# Fitting a nanobody to a streptococcal DJ-1/PfpI domain

A surface that mixes hydrophobic side chains with charges and exposed backbone poses a chemical problem: a binder must cover the nonpolar parts without burying polar groups that have no partner. This site, on a DJ-1/PfpI domain-containing protein from Streptococcus, spread such a mixture across helices, strands and loops. Every structure and every gain, loss or tie described here was computed rather than measured.

Target sequence: MKKVLCIIYPNFSLYEITTLTSTLALSFDITIDYVASENSIVVSEDGLSCQPTKTLNQIRIEDYSCVILPGMVNIGPALQDEKLISFLRSLNEQDILIAAISSSGKFQSKSCPAR

Starting nanobody: QVQLQESGGGLVQAGGSLRVSCAASGRFSSEYIMAWFRQAPGKEREFLAAMLGDGRTDYGDSVRGRFTISRDYAKNSVDLQLDGLRPEDTAVYYCAAFLLDVRGGRLSVDYYWGQGTQVTVSS

Each variant was made from the baseline, meaning the best design up to that point. Residues are numbered sequentially along each chain, not by an antibody scheme, and belong to the nanobody unless assigned to the target.

## CDR3 and the surrounding hydrophobic contacts

The first variant was p.Arg106Leu + p.Leu107Ala, in the CDR3 loop. Arg106 had only grazed the target, while Leu107 lay against target Leu69, Leu88, Leu91 and Ile98. The pair was predicted to weaken binding. The nanobody shifted, and Ala107 reached only target Leu91 and Ile98. A methyl group probably filled this hydrophobic patch too poorly, although the two mutations were not separated.

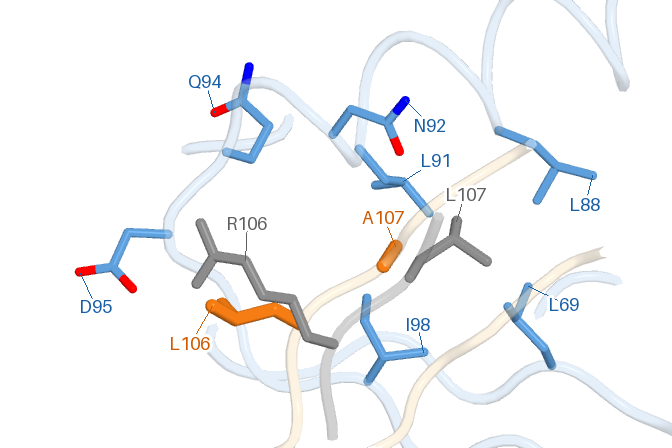
The sites of p.Arg106Leu + p.Leu107Ala, with old side chains gray, new ones orange, and target residues including Leu69, Leu88 and Ile98 blue. Throughout, dashed lines are the polar contacts of just the one model drawn; some don't hold up in repeat predictions, and the text doesn't count them.

In p.Ile33Val + p.Arg103Lys, the CDR1 isoleucine had touched target Ile75, and the CDR3 arginine had no lasting partner. This was a poorer predicted binder. Val33 still met target Ile75 and Lys103 stayed free, so the local contacts did not explain the result. Elsewhere, some contacts formed while Val109 lost its backbone hydrogen bond to target Asn92.

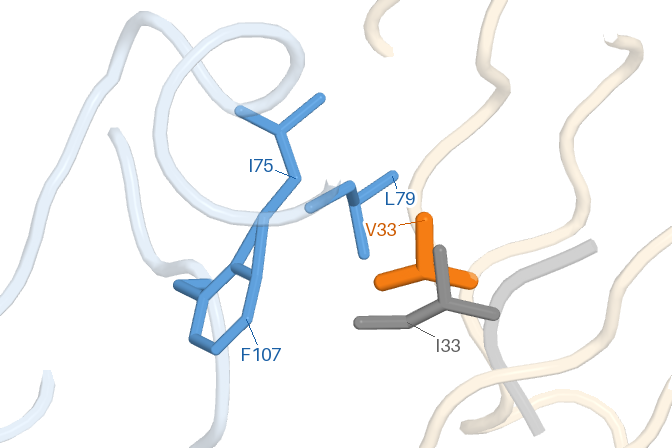
The p.Ile33Val mutation with target Ile75, Leu79 and Phe107.

Next, p.Leu52Val + p.Phe98Leu changed a CDR2 leucine that brushed target Ile75 and a CDR3 ring resting on target Leu79. The variant was expected to be a weaker binder. Leu98 kept the ring's partner, but Val52 had no regular contact, and Asp58 lost its hydrogen bond to target Asn74. Either smaller side chain may have loosened the fit.

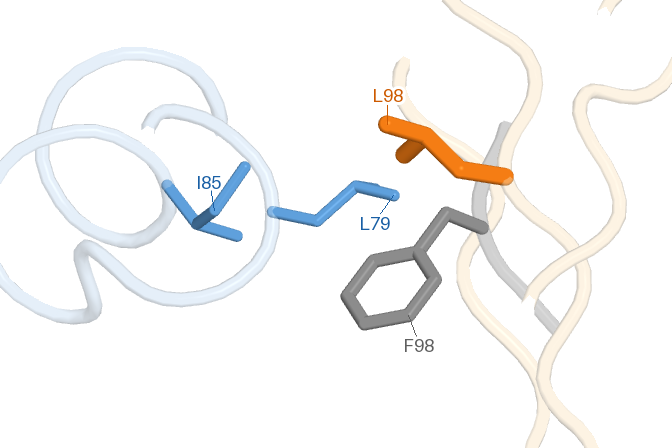
The p.Phe98Leu mutation with target Leu79 and Ile85.

The variant p.Arg103Ser + p.Ser108Pro + p.Asp110Glu + p.Tyr111Phe stayed within CDR3. Tyr111 had leaned on target Ile85 and Arg89, whereas the others made little or no contact. These mutations were predicted to destabilize the complex. Phe111 retained the tyrosine's partners, but the backbone hydrogen bond between Gly105 and target Ile98 disappeared. The loop may have changed shape, perhaps because proline restricts backbone rotation.

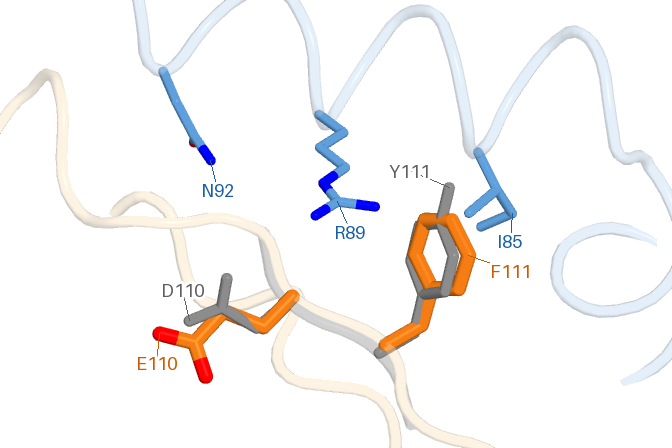
The mutations p.Asp110Glu + p.Tyr111Phe with target Ile85, Arg89 and Asn92.

In p.Asp58Thr + p.Gly105Trp + p.Leu107Val + p.Tyr111Trp, every replaced residue had been engaged. CDR2's Asp58 hydrogen-bonded to target Asn74 and the backbone of target Ile75 and Gly76, and the others made the contacts just described. Binding was predicted to weaken greatly, and no reliable bound arrangement emerged. Lost hydrogen bonds and crowding by tryptophan were both plausible causes.

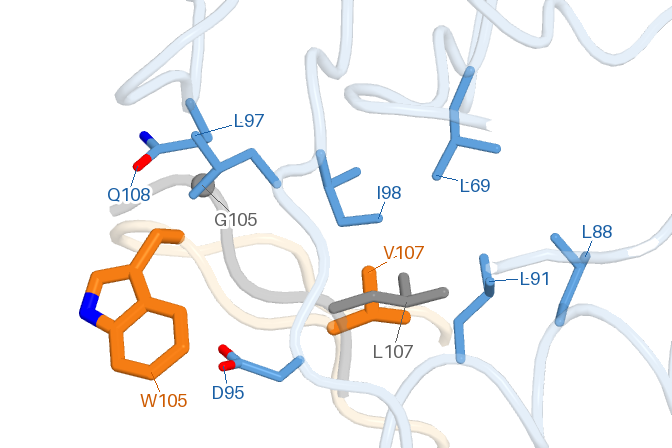
The mutations p.Gly105Trp + p.Leu107Val with target Leu88, Leu91, Leu97 and Ile98.

Still working from the starting design, p.Gly105Val + p.Leu107Tyr replaced the glycine bonded to target Ile98 and the leucine on the hydrophobic patch. The pair was predicted to strengthen binding and became the baseline. In a shifted pose, Tyr107 lay against target Leu88, Leu91, Asn92 and Ile98 and hydrogen-bonded to the backbone of target Leu88. Val105 had no lasting contact. Tyrosine's combination of a broad ring and a polar tip offered a likely explanation, though valine could have helped by reshaping the loop.

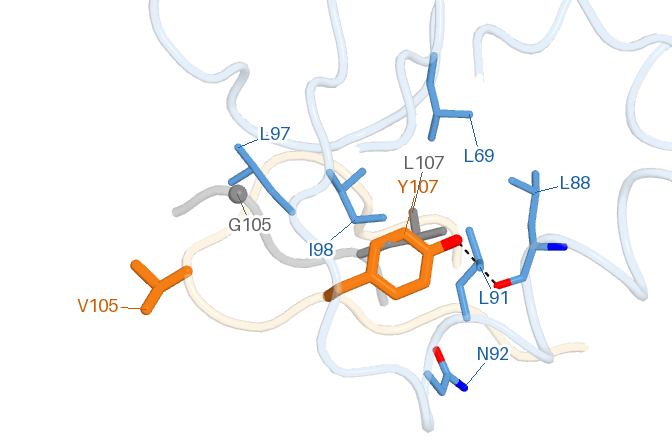
The mutations p.Gly105Val + p.Leu107Tyr with target Leu88, Leu91, Asn92 and Ile98.

On its own, p.Tyr107Val then exchanged that ring and its bond to target Leu88 for a short, branched side chain. The result was a much poorer predicted binder. The pose moved, Val107 touched only target Leu91 and Ile98, and Val102 lost hydrophobic contacts too. This single mutation showed that the baseline depended on Tyr107, probably for both reach and hydrogen bonding.

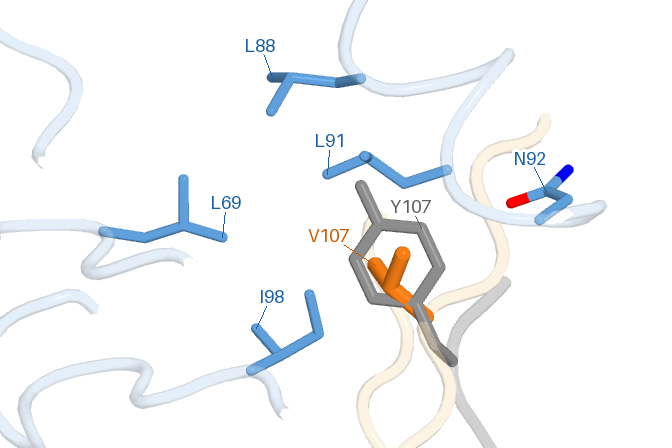
The p.Tyr107Val mutation with target Leu88, Leu91, Asn92 and Ile98.

## The target helix around Leu88 and Arg89

The mutation p.Val109Tyr altered a CDR3 residue that sat against target Leu88 and Arg89, with its backbone bonded to target Asn92. It was predicted to destabilize the complex severely. The nanobody could not be placed with confidence, leaving the cause uncertain; the ring's size and its hydroxyl were both candidates.

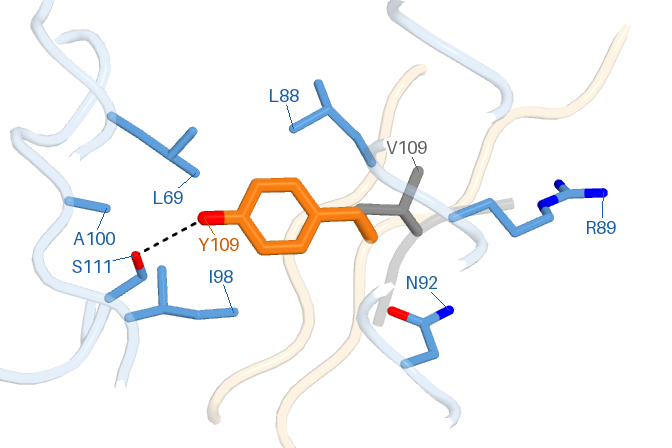
The p.Val109Tyr mutation with target Leu88, Arg89 and Asn92.

The same valine changed in p.Asp101Glu + p.Gly104Asp + p.Val109Asp + p.Asp110Trp. In the baseline, Asp110 formed a salt bridge with target Arg89, while Asp101 and Gly104 skimmed the surface. This variant was expected to be a far weaker binder, and its pose was unresolved. Placing a carboxylate beside target Leu88 may have been costly, as may removing the salt bridge.

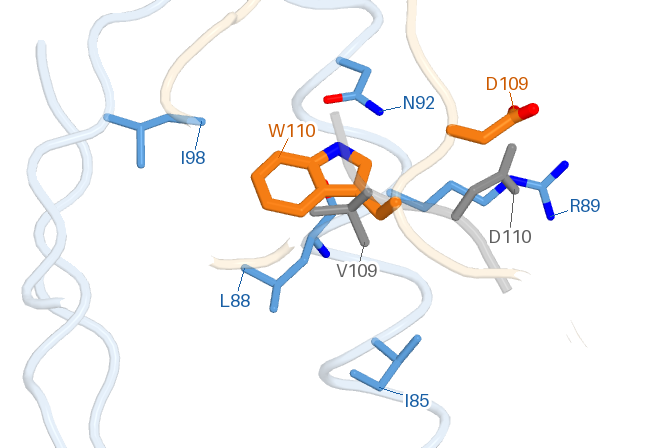
The mutations p.Val109Asp + p.Asp110Trp with target Ile85, Leu88 and Arg89.

The variant p.Glu31Thr + p.Asp58Leu + p.Arg103Gln + p.Ser108Thr spanned all three CDRs. Glu31 and Ser108 had little or no contact, Asp58 held its hydrogen bonds, and Arg103 now met target Ala100, Gln108 and Ser109. The combination was predicted to weaken binding sharply and gave no dependable pose. Leucine cannot reproduce aspartate's side-chain hydrogen bonds, which suggested one cause without excluding the others.

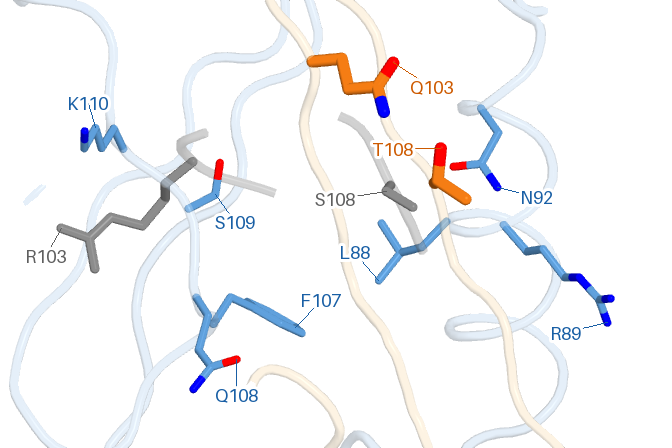
The mutations p.Arg103Gln + p.Ser108Thr, laid onto the baseline pose, with target Asn92, Gln108 and Ser109.

With p.Val109Phe, the valine beside target Leu88 and Arg89 was again replaced alone. This was predicted to stabilize the complex, and it was carried forward. As the pose adjusted, Phe109 kept valine's contacts and also reached target Ile85. Evidently a ring could fit here. Tyrosine differs only by its hydroxyl, so its earlier result suggested that this group lacked either room or a hydrogen-bond partner.

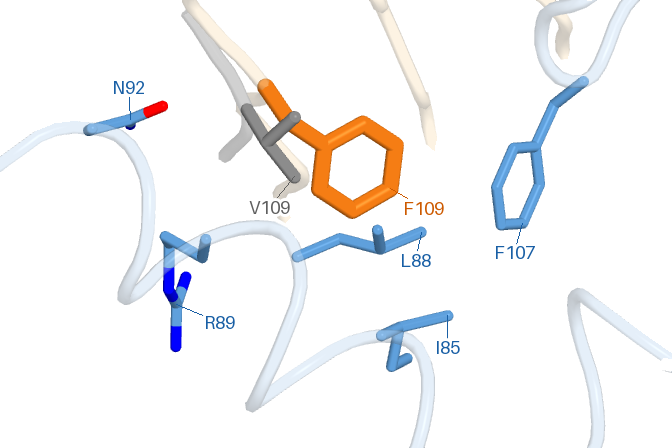
The p.Val109Phe mutation with target Ile85, Leu88, Arg89 and Phe107.

Then came p.Leu52Gly + p.Arg56Glu + p.Phe109Arg + p.Tyr111Pro. In CDR2, Leu52 had touched target Gln108 and Arg56 had bonded to the backbone of target Ser109; both aromatic residues had covered target Ile85 and Arg89. A far poorer predicted binder resulted, with no trustworthy pose. Losing both rings and putting a positive charge near target Arg89 were possible reasons among several.

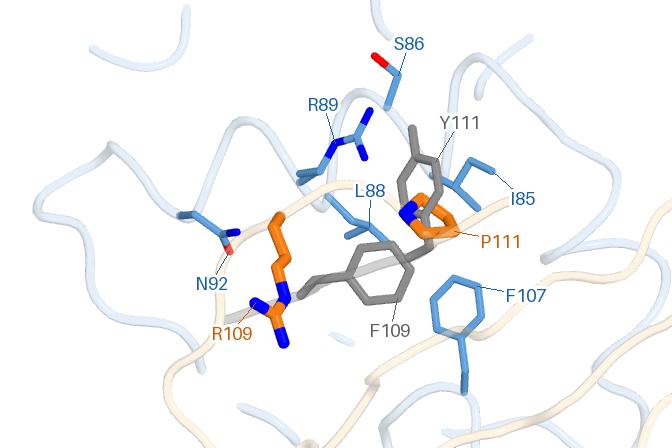
The mutations p.Phe109Arg + p.Tyr111Pro, laid onto the baseline pose, with target Ile85, Leu88 and Arg89.

The pair p.Phe109Leu + p.Tyr111Asn changed just those rings, of which Tyr111 also hydrogen-bonded to target Arg89. It was predicted to weaken binding greatly. The nanobody shifted, and although both new residues touched target Arg89, neither reached target Ile85. The hydrogen bonds from position 111 vanished as well. The smaller side chains seemed unable to span this face of the helix.

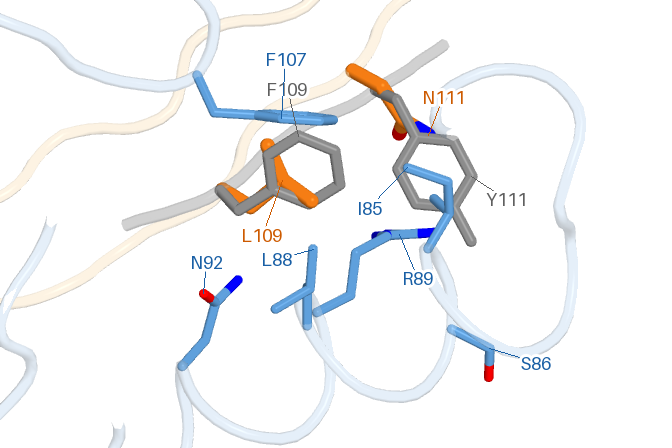
The mutations p.Phe109Leu + p.Tyr111Asn with target Ile85, Leu88 and Arg89.

## The CDR1 edge and the contact at target Leu79

The charge reversal p.Glu31Arg affected a CDR1 residue with no persistent target partner. Predicted binding was essentially unchanged, and the baseline was kept. Arg31 also stayed clear of the target, which probably explained the tolerance, although Asp110 gained a hydrogen bond to target Asn92.

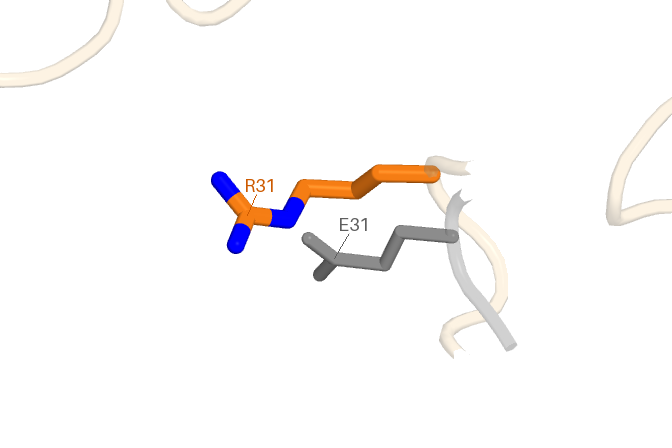
The p.Glu31Arg mutation, with no target residue near enough to be drawn.

In p.Phe98Arg, the ring resting on target Leu79 gave way to a flexible, charged side chain. The variant was expected to be a much weaker binder and could not be positioned reliably. Taking a charge out of water is expensive, and a leucine neighbor would presumably have offered no compensation.

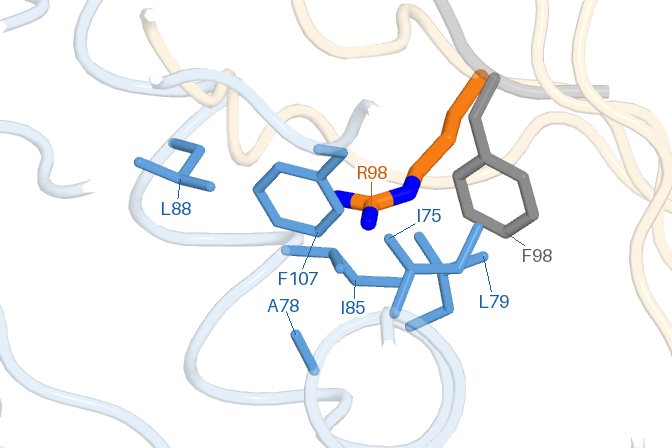
The p.Phe98Arg mutation, laid onto the baseline pose, with target Ile75, Leu79 and Ile85.

## CDR2, CDR3 and the target loops

The variant p.Ser29Thr + p.Leu52Trp + p.Tyr107Leu + p.Ser108Pro replaced two serines with little or no contact, the leucine against target Gln108, and the tyrosine bonded to target Leu88. It was predicted to destabilize the complex greatly, and no convincing pose was found. Removing Tyr107 had been costly before, but the bulky tryptophan or rigid proline could also have contributed.

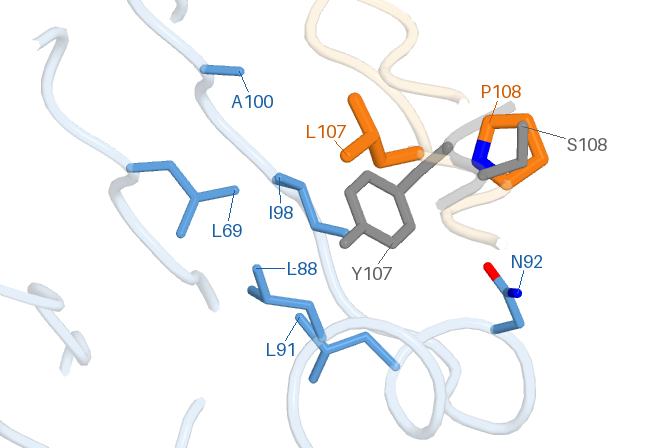
The mutations p.Tyr107Leu + p.Ser108Pro with target Leu88, Leu91, Asn92 and Ile98.

In p.Glu31Arg + p.Leu52Tyr + p.Leu100Ile + p.Arg103Ser, Leu52 had contacted target Gln108 and Leu100 had contacted target Phe107. Neither charged residue had a regular partner in this baseline. The variant was a better predicted binder, and all four mutations were kept. Tyr52 lay across target Ile75, Gln108 and Ser109, hydrogen-bonding to that serine's backbone. Ile100 still met target Phe107, Ser103 brushed target Lys106, and Asp58 traded its bonds to target Asn74 and Gly76 for one to target Ser109. Tyr52 may have helped by bridging the target's loops, but its effect was not isolated.

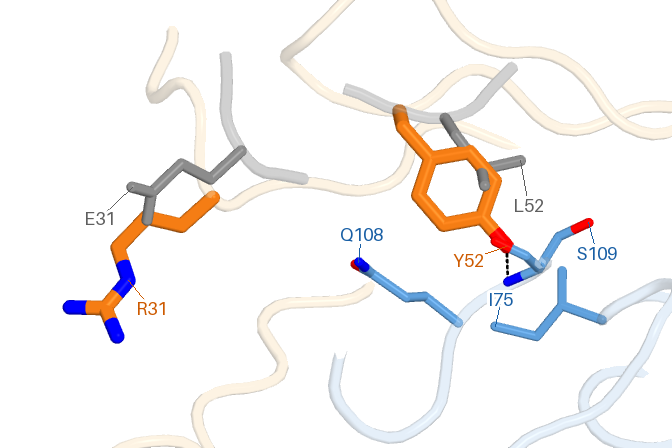
The mutations p.Glu31Arg + p.Leu52Tyr with target Ile75, Gln108 and Ser109.

From that baseline, p.Tyr52Arg + p.Asp58Thr changed two CDR2 residues that each engaged target Ile75 and Ser109. Binding was predicted to weaken markedly. In a rearranged pose, Arg52 formed a salt bridge with target Glu16 and Thr58 touched target Val73 and Asn74, while framework Phe47 lost its hold on target Gln80. The new salt bridge apparently did not repay the interactions given up.

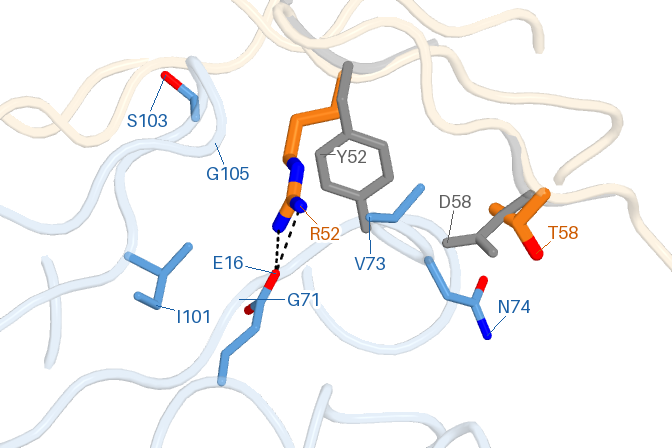
The mutations p.Tyr52Arg + p.Asp58Thr, with the old binder laid onto the new pose, beside target Glu16, Val73 and Asn74.

The variant p.Phe98Leu + p.Ile100Leu + p.Ser103Arg + p.Tyr107Leu altered contacts with target Leu79 and Phe107, a faint touch on target Lys106, and the tyrosine's hold around target Leu91. It was expected to be a far weaker binder. Leu98 only grazed the target, Leu100 moved to target Leu88, and Arg103 had no steady partner. Leu107 retained only target Leu91. Losing the aromatic rings was a likely cause, consistent with earlier variants at both positions.

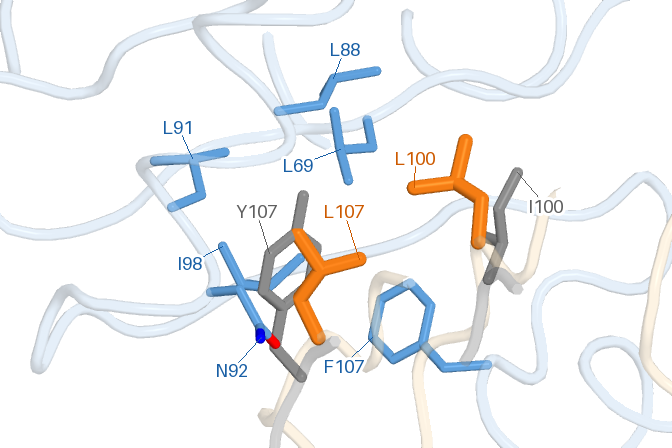
The mutations p.Ile100Leu + p.Tyr107Leu with target Leu88, Leu91, Ile98 and Phe107.

## The whole interface

The best design carried p.Glu31Arg + p.Leu52Tyr + p.Leu100Ile + p.Arg103Ser + p.Gly105Val + p.Leu107Tyr + p.Val109Phe. It was a far better predicted binder than the starting nanobody, with a confidently modelled interface.

Final sequence: QVQLQESGGGLVQAGGSLRVSCAASGRFSSRYIMAWFRQAPGKEREFLAAMYGDGRTDYGDSVRGRFTISRDYAKNSVDLQLDGLRPEDTAVYYCAAFLIDVSGVRYSFDYYWGQGTQVTVSS

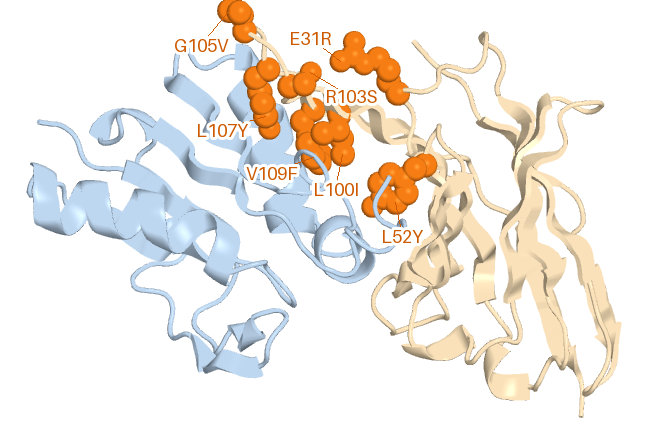
The final complex, with the target pale blue, the nanobody pale orange, and side chains that differ from the start as orange spheres.

The predictions favored aromatic CDR3 side chains, each matched to its surroundings. Position 107 suited tyrosine, which could cover target Leu91 and Ile98 while bonding to the helix backbone. Position 109 suited phenylalanine, a ring without a hydroxyl, against target Ile85, Leu88 and Arg89. Phe98 on target Leu79 and Tyr111 on target Ile85 and Arg89 were best retained.

In CDR2, the predictions favored Tyr52 and Asp58, which supplied packing and hydrogen bonds to the target's loops, though these positions, like 111, were only changed alongside others. Framework Phe37 and Phe47 around target Gln80, and a salt bridge from Arg45 to target Glu82, added to the modelled interface but were never varied.

The changes to avoid, by these predictions, were shrinking the CDR3 rings, placing charge at 98 or 109, putting tyrosine at 109, and replacing Asp58. Position 31, away from the target, tolerated either charge.